# Mutating a minibinder against a Trypanozoon cysteine peptidase inhibitor

The target is the inhibitor of cysteine peptidase from Trypanozoon.

Target sequence: MSHNLFTEEDNNKTIRMVIGETFTIELKSNPTTGYTWLRSGLAGTELSDCTFAIQSKFNNRAPHDNHKNHRRLLVGAGGTMVLEVKALKPGKHTLSLAYGRPWVGFNAAAKRYNIHVEATA

Starting minibinder: NQERAETARQKFAIFFQYLRLAKQFGFSRREMEEILEEFLQYLKKKGMEPSEEDIRKLRRIIQ

Backbone model:
């Protein structure tokens, strides 16, 4: 799994994978501002289609390991959006994301992230 | 007008989708209310005034 985790540093990278395999993208996010990662070509907050199946979750803090667990997410605090991505179709596909407010739309979002996927059966 | 009303409905549908996501992420009621206020301010700046019924529907989702 070490080669299946991608972050902002991996923007625009090309990866090769087999249909049905998953990889993980971790991107900084502060969704309490209404901002989240949006997918090109999909409406609102949709991330999955016939090319990629994507499950998302949000981690709001670094780990606590010494009784500081009561330090919780504060309004406006940042975190990490975690995307687990499965390629569903063979061929060359690009997963294109933008950081924006869903009601404003993908095209208005300036911060972009791309992963180019070469998937084999 | 009709075009502006259609656009407002589309943005409400997208915002409902976002609130569902926020609940799945475990956001508190207060956090979701703050996001709602920002959405309402966005609509106001665009000349899209929601009805009080629409606002009540959004707030019920937050509860």
């Amino acid at each position: 799994m070490s080669h299946n985790l991608f972050t902002e540093e991996d923007n625009n990278k090309t990866i090769r994978m087999v249909i049905g395999e998953t990889f993980t993208i971790e991107l900084k996010s502060n969704p309490t501002t209404g901002y989240t990662w949006l997918r090109s070509g999909l409406a609102g907050t949709e991330l999955s289609d016939c090319t990629f199946a994507i499950q998302s979750k949000f981690n709001n803090r670094a780990p606590h390991d010494n009784h500081k667990n009561h330090r919780r997410l504060l309004v406006g605090a940042g975190g990490t959006m975690v995307l687990e991505v499965k390629a569903l179709k063979p061929g060359k596909h690009t997963l294109s994301l933008a950081y924006g407010r869903p009601w404003v739309g993908f095209n208005a979002a300036a911060k972009r992230y791309n992963i180019h996927v070469e998937a084999t059966a | 007008n009709q075009e502006r009303a259609e656009t407002a409905r589309q943005k409400f549908a997208i915002f409902f989708q976002y609130l569902r996501l926020a609940k799945q992420f475990g956001f508190s009621r207060r956090e979701m209310e703050e996001i709602l206020e920002e959405f309402l301010q966005y609509l106001k700046k665009k000349g899209m005034e929601p009805s009080e019924e629409d606002i009540r529907k959004l707030r019920r989702i937050i509860q």

Nothing here is measured in a lab: every structure and every outcome is a computed prediction.

## Trial 1: Y18L/Y42N

Y18, on the binder's first helix, hydrogen-bonds to the backbone of target P31 and lies against target G34, T36, T45, P102 and W103. Y42, on the second helix, touches target W103 and V104. How does Y18L/Y42N compare with the starting design?

It is predicted to do far worse and is dropped. No reliable binding arrangement emerges. Losing two rings beside target W103 probably removes much of the fit, though their shares cannot be separated.

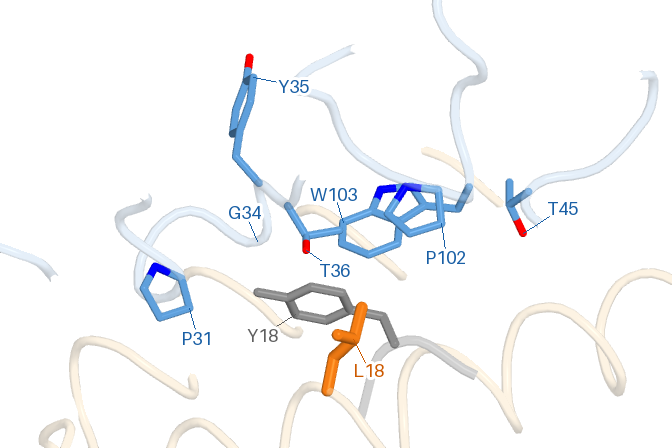
Y18L near target P31, G34 and W103, with the old side chain gray, the new one orange and target residues blue. Only one of the repeated predictions is pictured each time, with dashes for its possible hydrogen bonds; the description keeps to bonds found in a majority of the models.

## Trial 2: Y18I

Only binder Y18 changes, at its site between target P31 and W103. Does Y18I tighten or loosen predicted binding?

It loosens it greatly, leaving no dependable placement, and the starting design stays. Isoleucine is hydrophobic, but its short, branched shape probably cannot cover the surface that a flat ring spans.

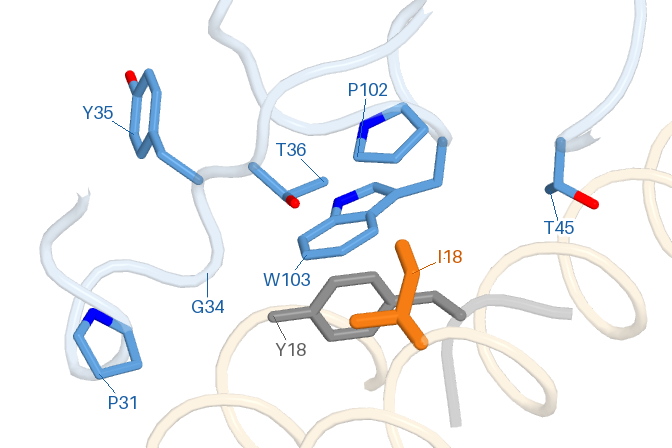
Y18I beside target P31, P102 and W103.

## Trial 3: K11I/Y18R

Binder K11, on the first helix, hydrogen-bonds to the backbone of target W103, while binder Y18 meets that residue and target P31 and P102. Does K11I/Y18R weaken or strengthen the grip?

The predicted grip is much weaker, with no trustworthy complex, so the pair is discarded. Isoleucine's side chain cannot donate a hydrogen bond, and arginine brings charge to a largely nonpolar patch. Either could be responsible.

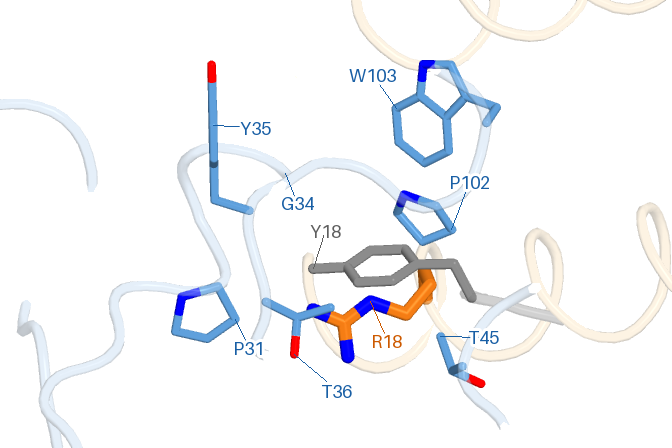
Y18R among target G34, T36, P102 and W103.

## Trial 4: F15R/I35T

F15, on the binder's first helix, touches target W103. I35, on the second, rests against target T32 and G34. Would switching to F15R/I35T improve the design?

No, it is a large predicted setback and is rejected. The binder cannot be placed with confidence. Two hydrophobic contacts turn polar at once, a plausible cause that does not single out either mutation.

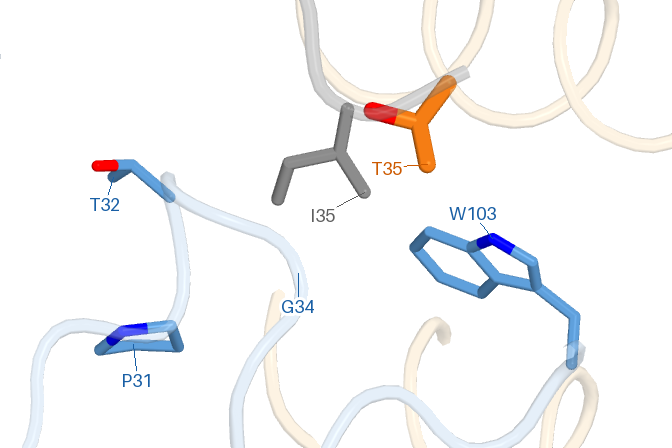
I35T near target T32, G34 and W103.

## Trial 5: Y18W/E34H

Binder Y18 spans the patch from target P31 to W103. Binder E34, on the second helix, has no consistent target contact. How does Y18W/E34H measure up to the best design so far?

It probably matches it and is not adopted. Binder W18 keeps contact with target G34, P102 and W103 but lacks the hydrogen bond, H34 stays unengaged, and E31 leaves target T32. An aromatic ring seems to matter more at position 18 than the hydroxyl does.

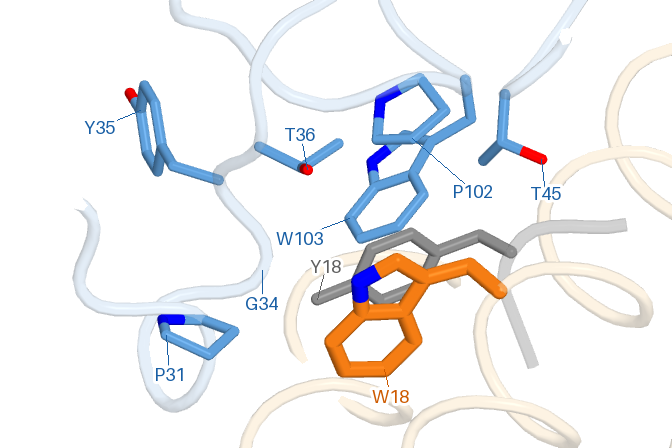
Y18W beside target G34, P102 and W103.

## Trial 6: E31D

E31, on the binder's second helix, touches target T32. With E31D, is binding tightened or loosened?

Neither, the prediction suggests, so E31 stays. Aspartate still reaches target T32, although binder Q17 loses its bond to the backbone of target T45 and binder F25 leaves target K57. Keeping the charge and the local contact may be enough.

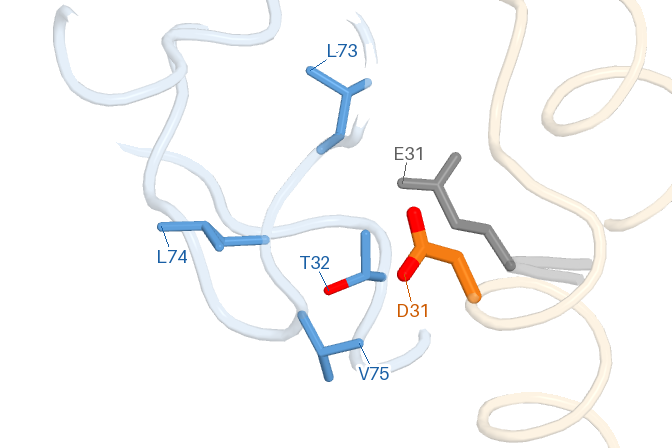
E31D with target T32, L73, L74 and V75.

## Trial 7: F25D

F25, at the end of the binder's first helix, leans on target K57 and F58. Does F25D weaken or strengthen the hold?

It strengthens the predicted hold and becomes the best design so far. Yet D25 only grazes target F58, binder Q17 loses its backbone bond to target T45, and binder Y18 loses contact with that threonine. These contacts do not explain the gain. A negative charge may suit nearby target K57, but no salt bridge appears.

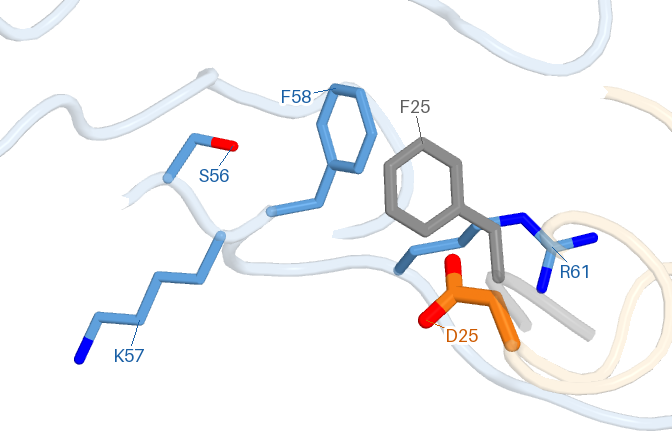
F25D beside target K57, F58 and R61.

## Trial 8: F15L/I35D

In the design now carrying D25, binder F15 touches target W103, and binder I35 touches target T32, G34 and W103. Would F15L/I35D be an improvement?

No, it is predicted to be far worse, with no credible docking, and is set aside. Burying aspartate's charge is probably costly. Both variants that make position 35 polar fare badly, but both also change position 15.

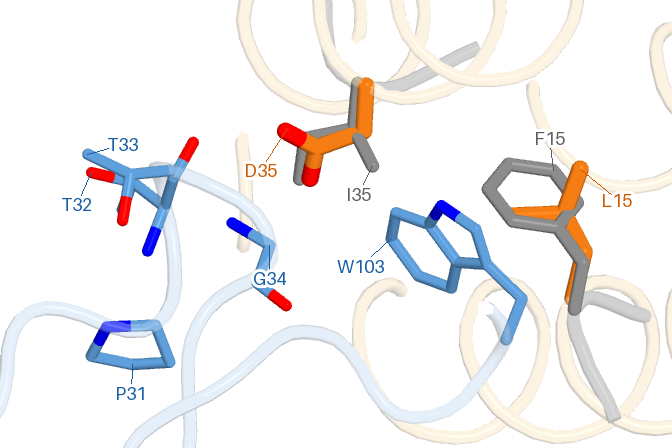
I35D and F15L, laid onto the earlier design's pose, with target T32, G34 and W103.

## Trial 9: L21E/E34S

L21, on the binder's first helix, only brushes target T45, and binder E34 has no lasting target contact. How does L21E/E34S fare against the best design so far?

It probably outperforms it, and both mutations are kept. E21 still just brushes target T45 and S34 finds no steady partner, so the contacts explain neither the gain nor which mutation supplies it.

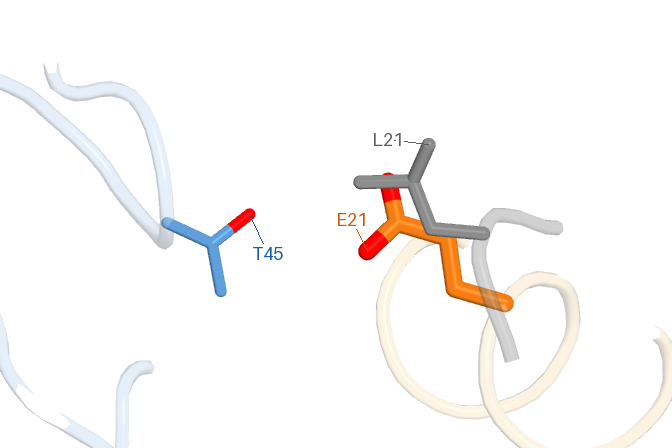
L21E next to target T45.

## Trial 10: E38H

E38, on the binder's second helix, forms a salt bridge with target R101. Does E38H tighten or loosen binding?

Modelled binding loosens, so E38 remains. Histidine touches target T33 and R101 without pairing charges. Binder E21 and S34 gain hydrogen bonds and F27 reaches target F58, while binder F27 leaves target T32 and I35 leaves target W103. The lost salt bridge likely outweighs the gains.

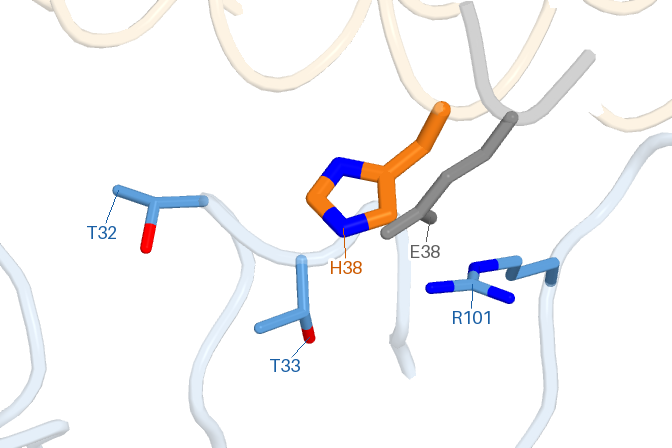
E38H with target T32, T33 and R101.

## Trial 11: E31Y

In the best design so far, binder E31 touches target T32 and also forms a salt bridge with target R72. Does E31Y weaken or strengthen the grip?

It is expected to weaken it and is not kept. Tyrosine preserves the contact with target T32 but not the salt bridge, and binder Y18 slips off target T36 and P102. Extra bulk apparently cannot replace the charge.

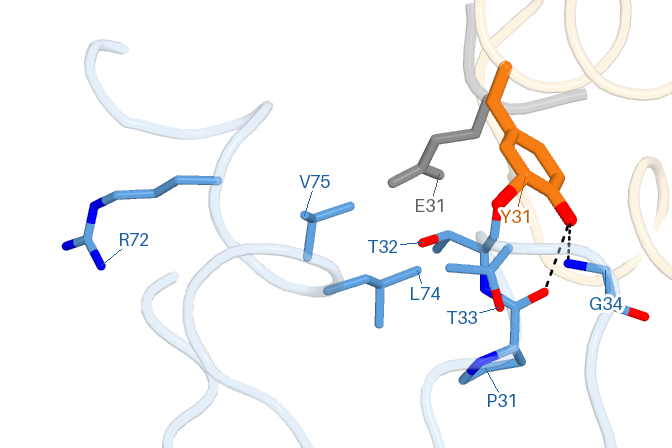
E31Y near target T32 and R72.

## Trial 12: E31R

The same binder glutamate, beside target T32 and paired with target R72, becomes arginine. Would E31R improve the design?

No, it is a predicted setback, and E31 stays. R31 touches target T32, but the salt bridge is gone and binder Y18 loses target T36. Since aspartate is tolerated and tyrosine and arginine are not, this site seems to prefer an acid.

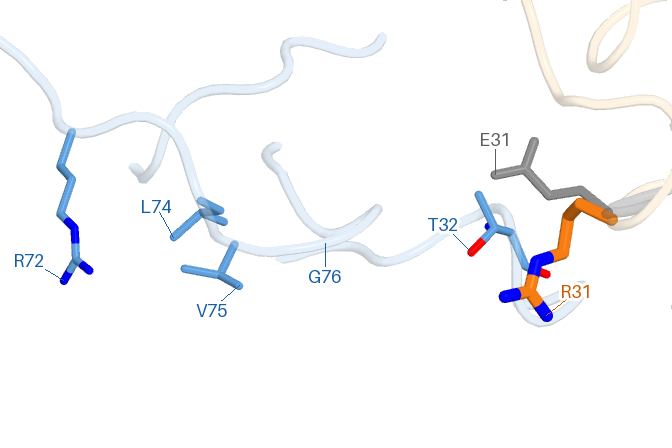
E31R near target T32, R72 and L74.

## Trial 13: F15A/Y18F

Binder F15 touches target W103. Binder Y18 hydrogen-bonds to the backbone of target P31 and contacts target G34, T36, P102 and W103. How does F15A/Y18F compare with the best design so far?

It is predicted to do better, and both mutations carry forward. The binder shifts: A15 still touches target W103, while F18 gives up the hydrogen bond but presses against target P31 and adds T45. Binder E21 now hydrogen-bonds to target T45, and binder D25 meets target K57 and bonds to the backbone of target F58. Trimming both side chains may let the helix settle more snugly, though neither can be credited alone.

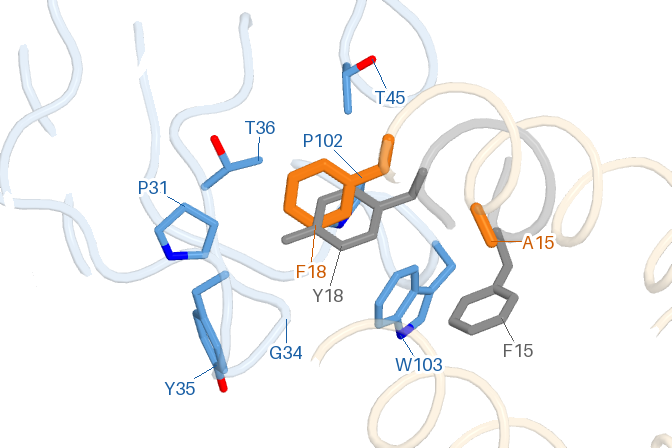
Y18F and F15A with target P31, T45, P102 and W103.

## Trial 14: Q17A/Y42D

Q17, on the binder's first helix, now makes only glancing contact with target T45. Binder Y42 lies against target W103 and V104. With Q17A/Y42D, is binding tightened or loosened?

Loosened, according to the prediction, so the pair is dropped. A17 remains marginal. D42 gains a salt bridge with target R101 and a hydrogen bond to target W103 but loses target V104, and binder E38 moves from target G34 and W103 toward R101. The polar links may not repay the lost ring, though Q17A could contribute.

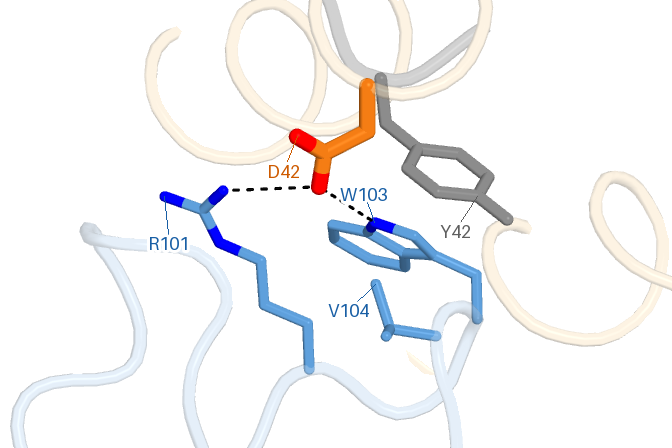
Y42D with target R101, W103 and V104.

## Trial 15: F27L/L43M

F27, in the loop between the binder's helices, contacts target P31, T32, F58 and N60. L43, on the second helix, has no steady target partner. Does F27L/L43M weaken or strengthen the hold?

It strengthens the computed hold and becomes the best design so far. L27 keeps only target P31 and F58, and M43 remains unengaged. Leucine may fit more comfortably, or methionine may help within the binder; the contacts do not settle it.

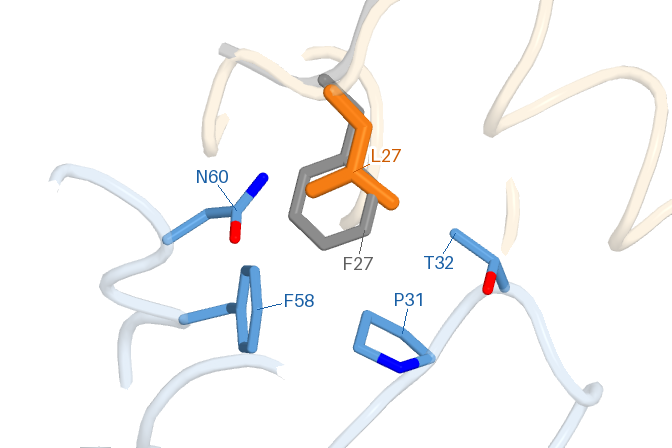
F27L among target P31, T32, F58 and N60.

## Trial 16: E38D/F39L

Binder E38 pairs with target R101 and lies along target T33, G34 and W103. Its neighbor F39 also touches target W103. Would E38D/F39L be an improvement?

No, it is a large predicted setback and is discarded. D38 keeps only the salt bridge, and L39 still touches target W103. Binder L27 and I35 gain contacts, but binder I14 leaves target W103 and binder D25 loses its K57 contact and F58 bond on the target. Shortening one side chain and removing the other's ring probably unsettles the fit.

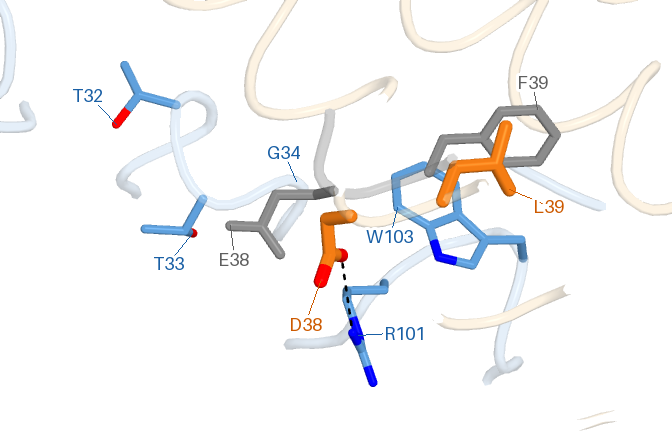
E38D and F39L beside target G34, R101 and W103.

## Trial 17: L27F/I35V

Binder L27 touches target P31 and F58, and binder I35 touches target P31, T32 and W103. How does L27F/I35V measure up to the best design so far?

It probably falls far short and is rejected. F27 has the same partners as leucine. V35 trades target P31 for G34, and binder E38 loses target G34 and W103. Phenylalanine at 27 supports confident complexes in earlier designs, so suspicion falls on valine underfilling its site, though it is not tested alone.

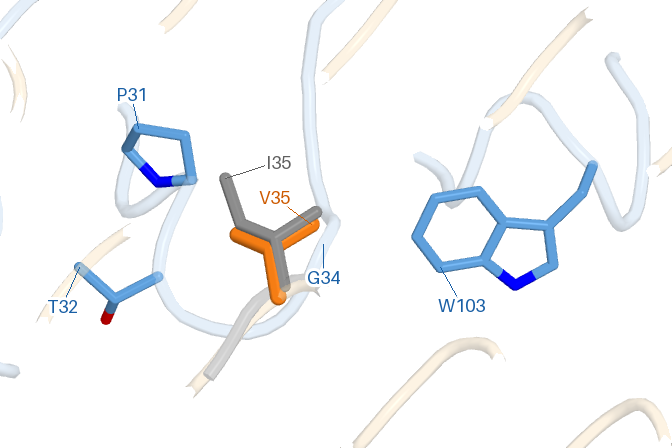
I35V among target P31, T32, G34 and W103.

## Trial 18: F39I

F39, on the binder's second helix, rests against target W103. Does F39I tighten or loosen binding?

Predicted binding loosens greatly, so F39 stays. I39 still touches target W103, but binder K11, I14 and A15 all stop packing against it. New contacts from binder L27 to target T32 and binder I35 to target G34 do not compensate. The ring probably organizes the pocket around the tryptophan, which also fits the result with F39L.

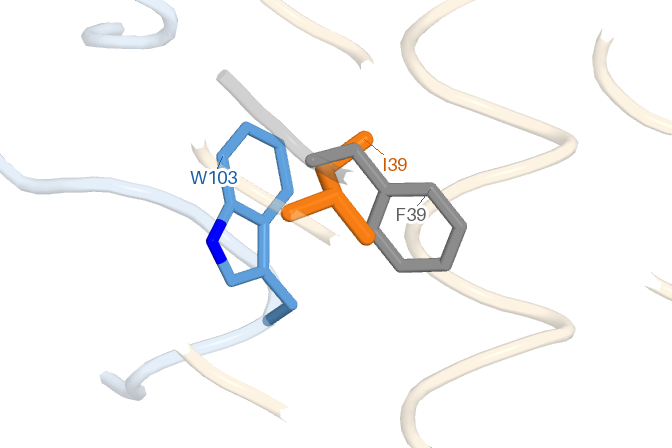
F39I beside target W103.

## The overall best design

The best design comes from trial 15 and carries F15A/Y18F/L21E/F25D/F27L/E34S/L43M. It has a confidently modelled interface and is predicted to bind far better than the start.

Final sequence: NQERAETARQKFAIAFQFLREAKQDGLSRREMESILEEFLQYMKKKGMEPSEEDIRKLRRIIQ

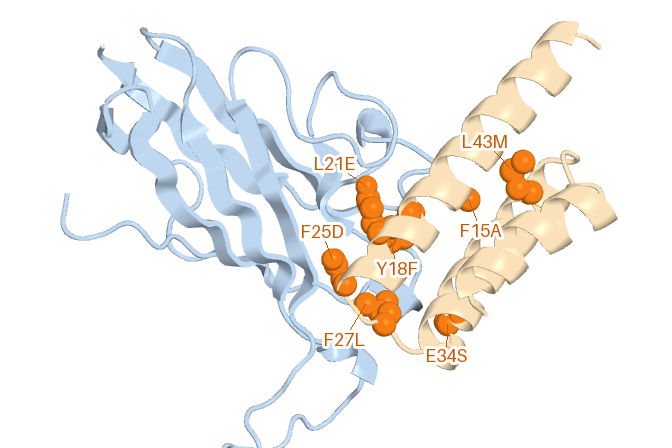
The whole final complex, with the target pale blue, the binder pale orange and the side chains that differ from the start as orange spheres.

## What this target wants from a binder

The predictions favor a largely hydrophobic cradle around target W103, built from binder K11, I14, A15, F18, I35, E38, F39 and Y42. The clearest preferences are an aromatic ring at 18, where the hydroxyl is dispensable, and phenylalanine at 39. Isoleucine at 35 and tyrosine at 42 also look favored, though they change only alongside other mutations. Alanine suffices at 15 when paired with F18.

Around this core, the predictions favor glutamate at binder position 38 to pair with target R101, an acid at 31 near target T32 and R72, and aspartate over phenylalanine at 25 beside target K57 and F58. Binder E21 and S34 hydrogen-bond to target T45 and T32, and binder L27 covers target P31 and F58, but their individual benefits are unresolved.

The predictions argue against non-aromatic residues at binder positions 18 and 39, smaller or polar residues at 35, and removing the negative charge at 31 or 38.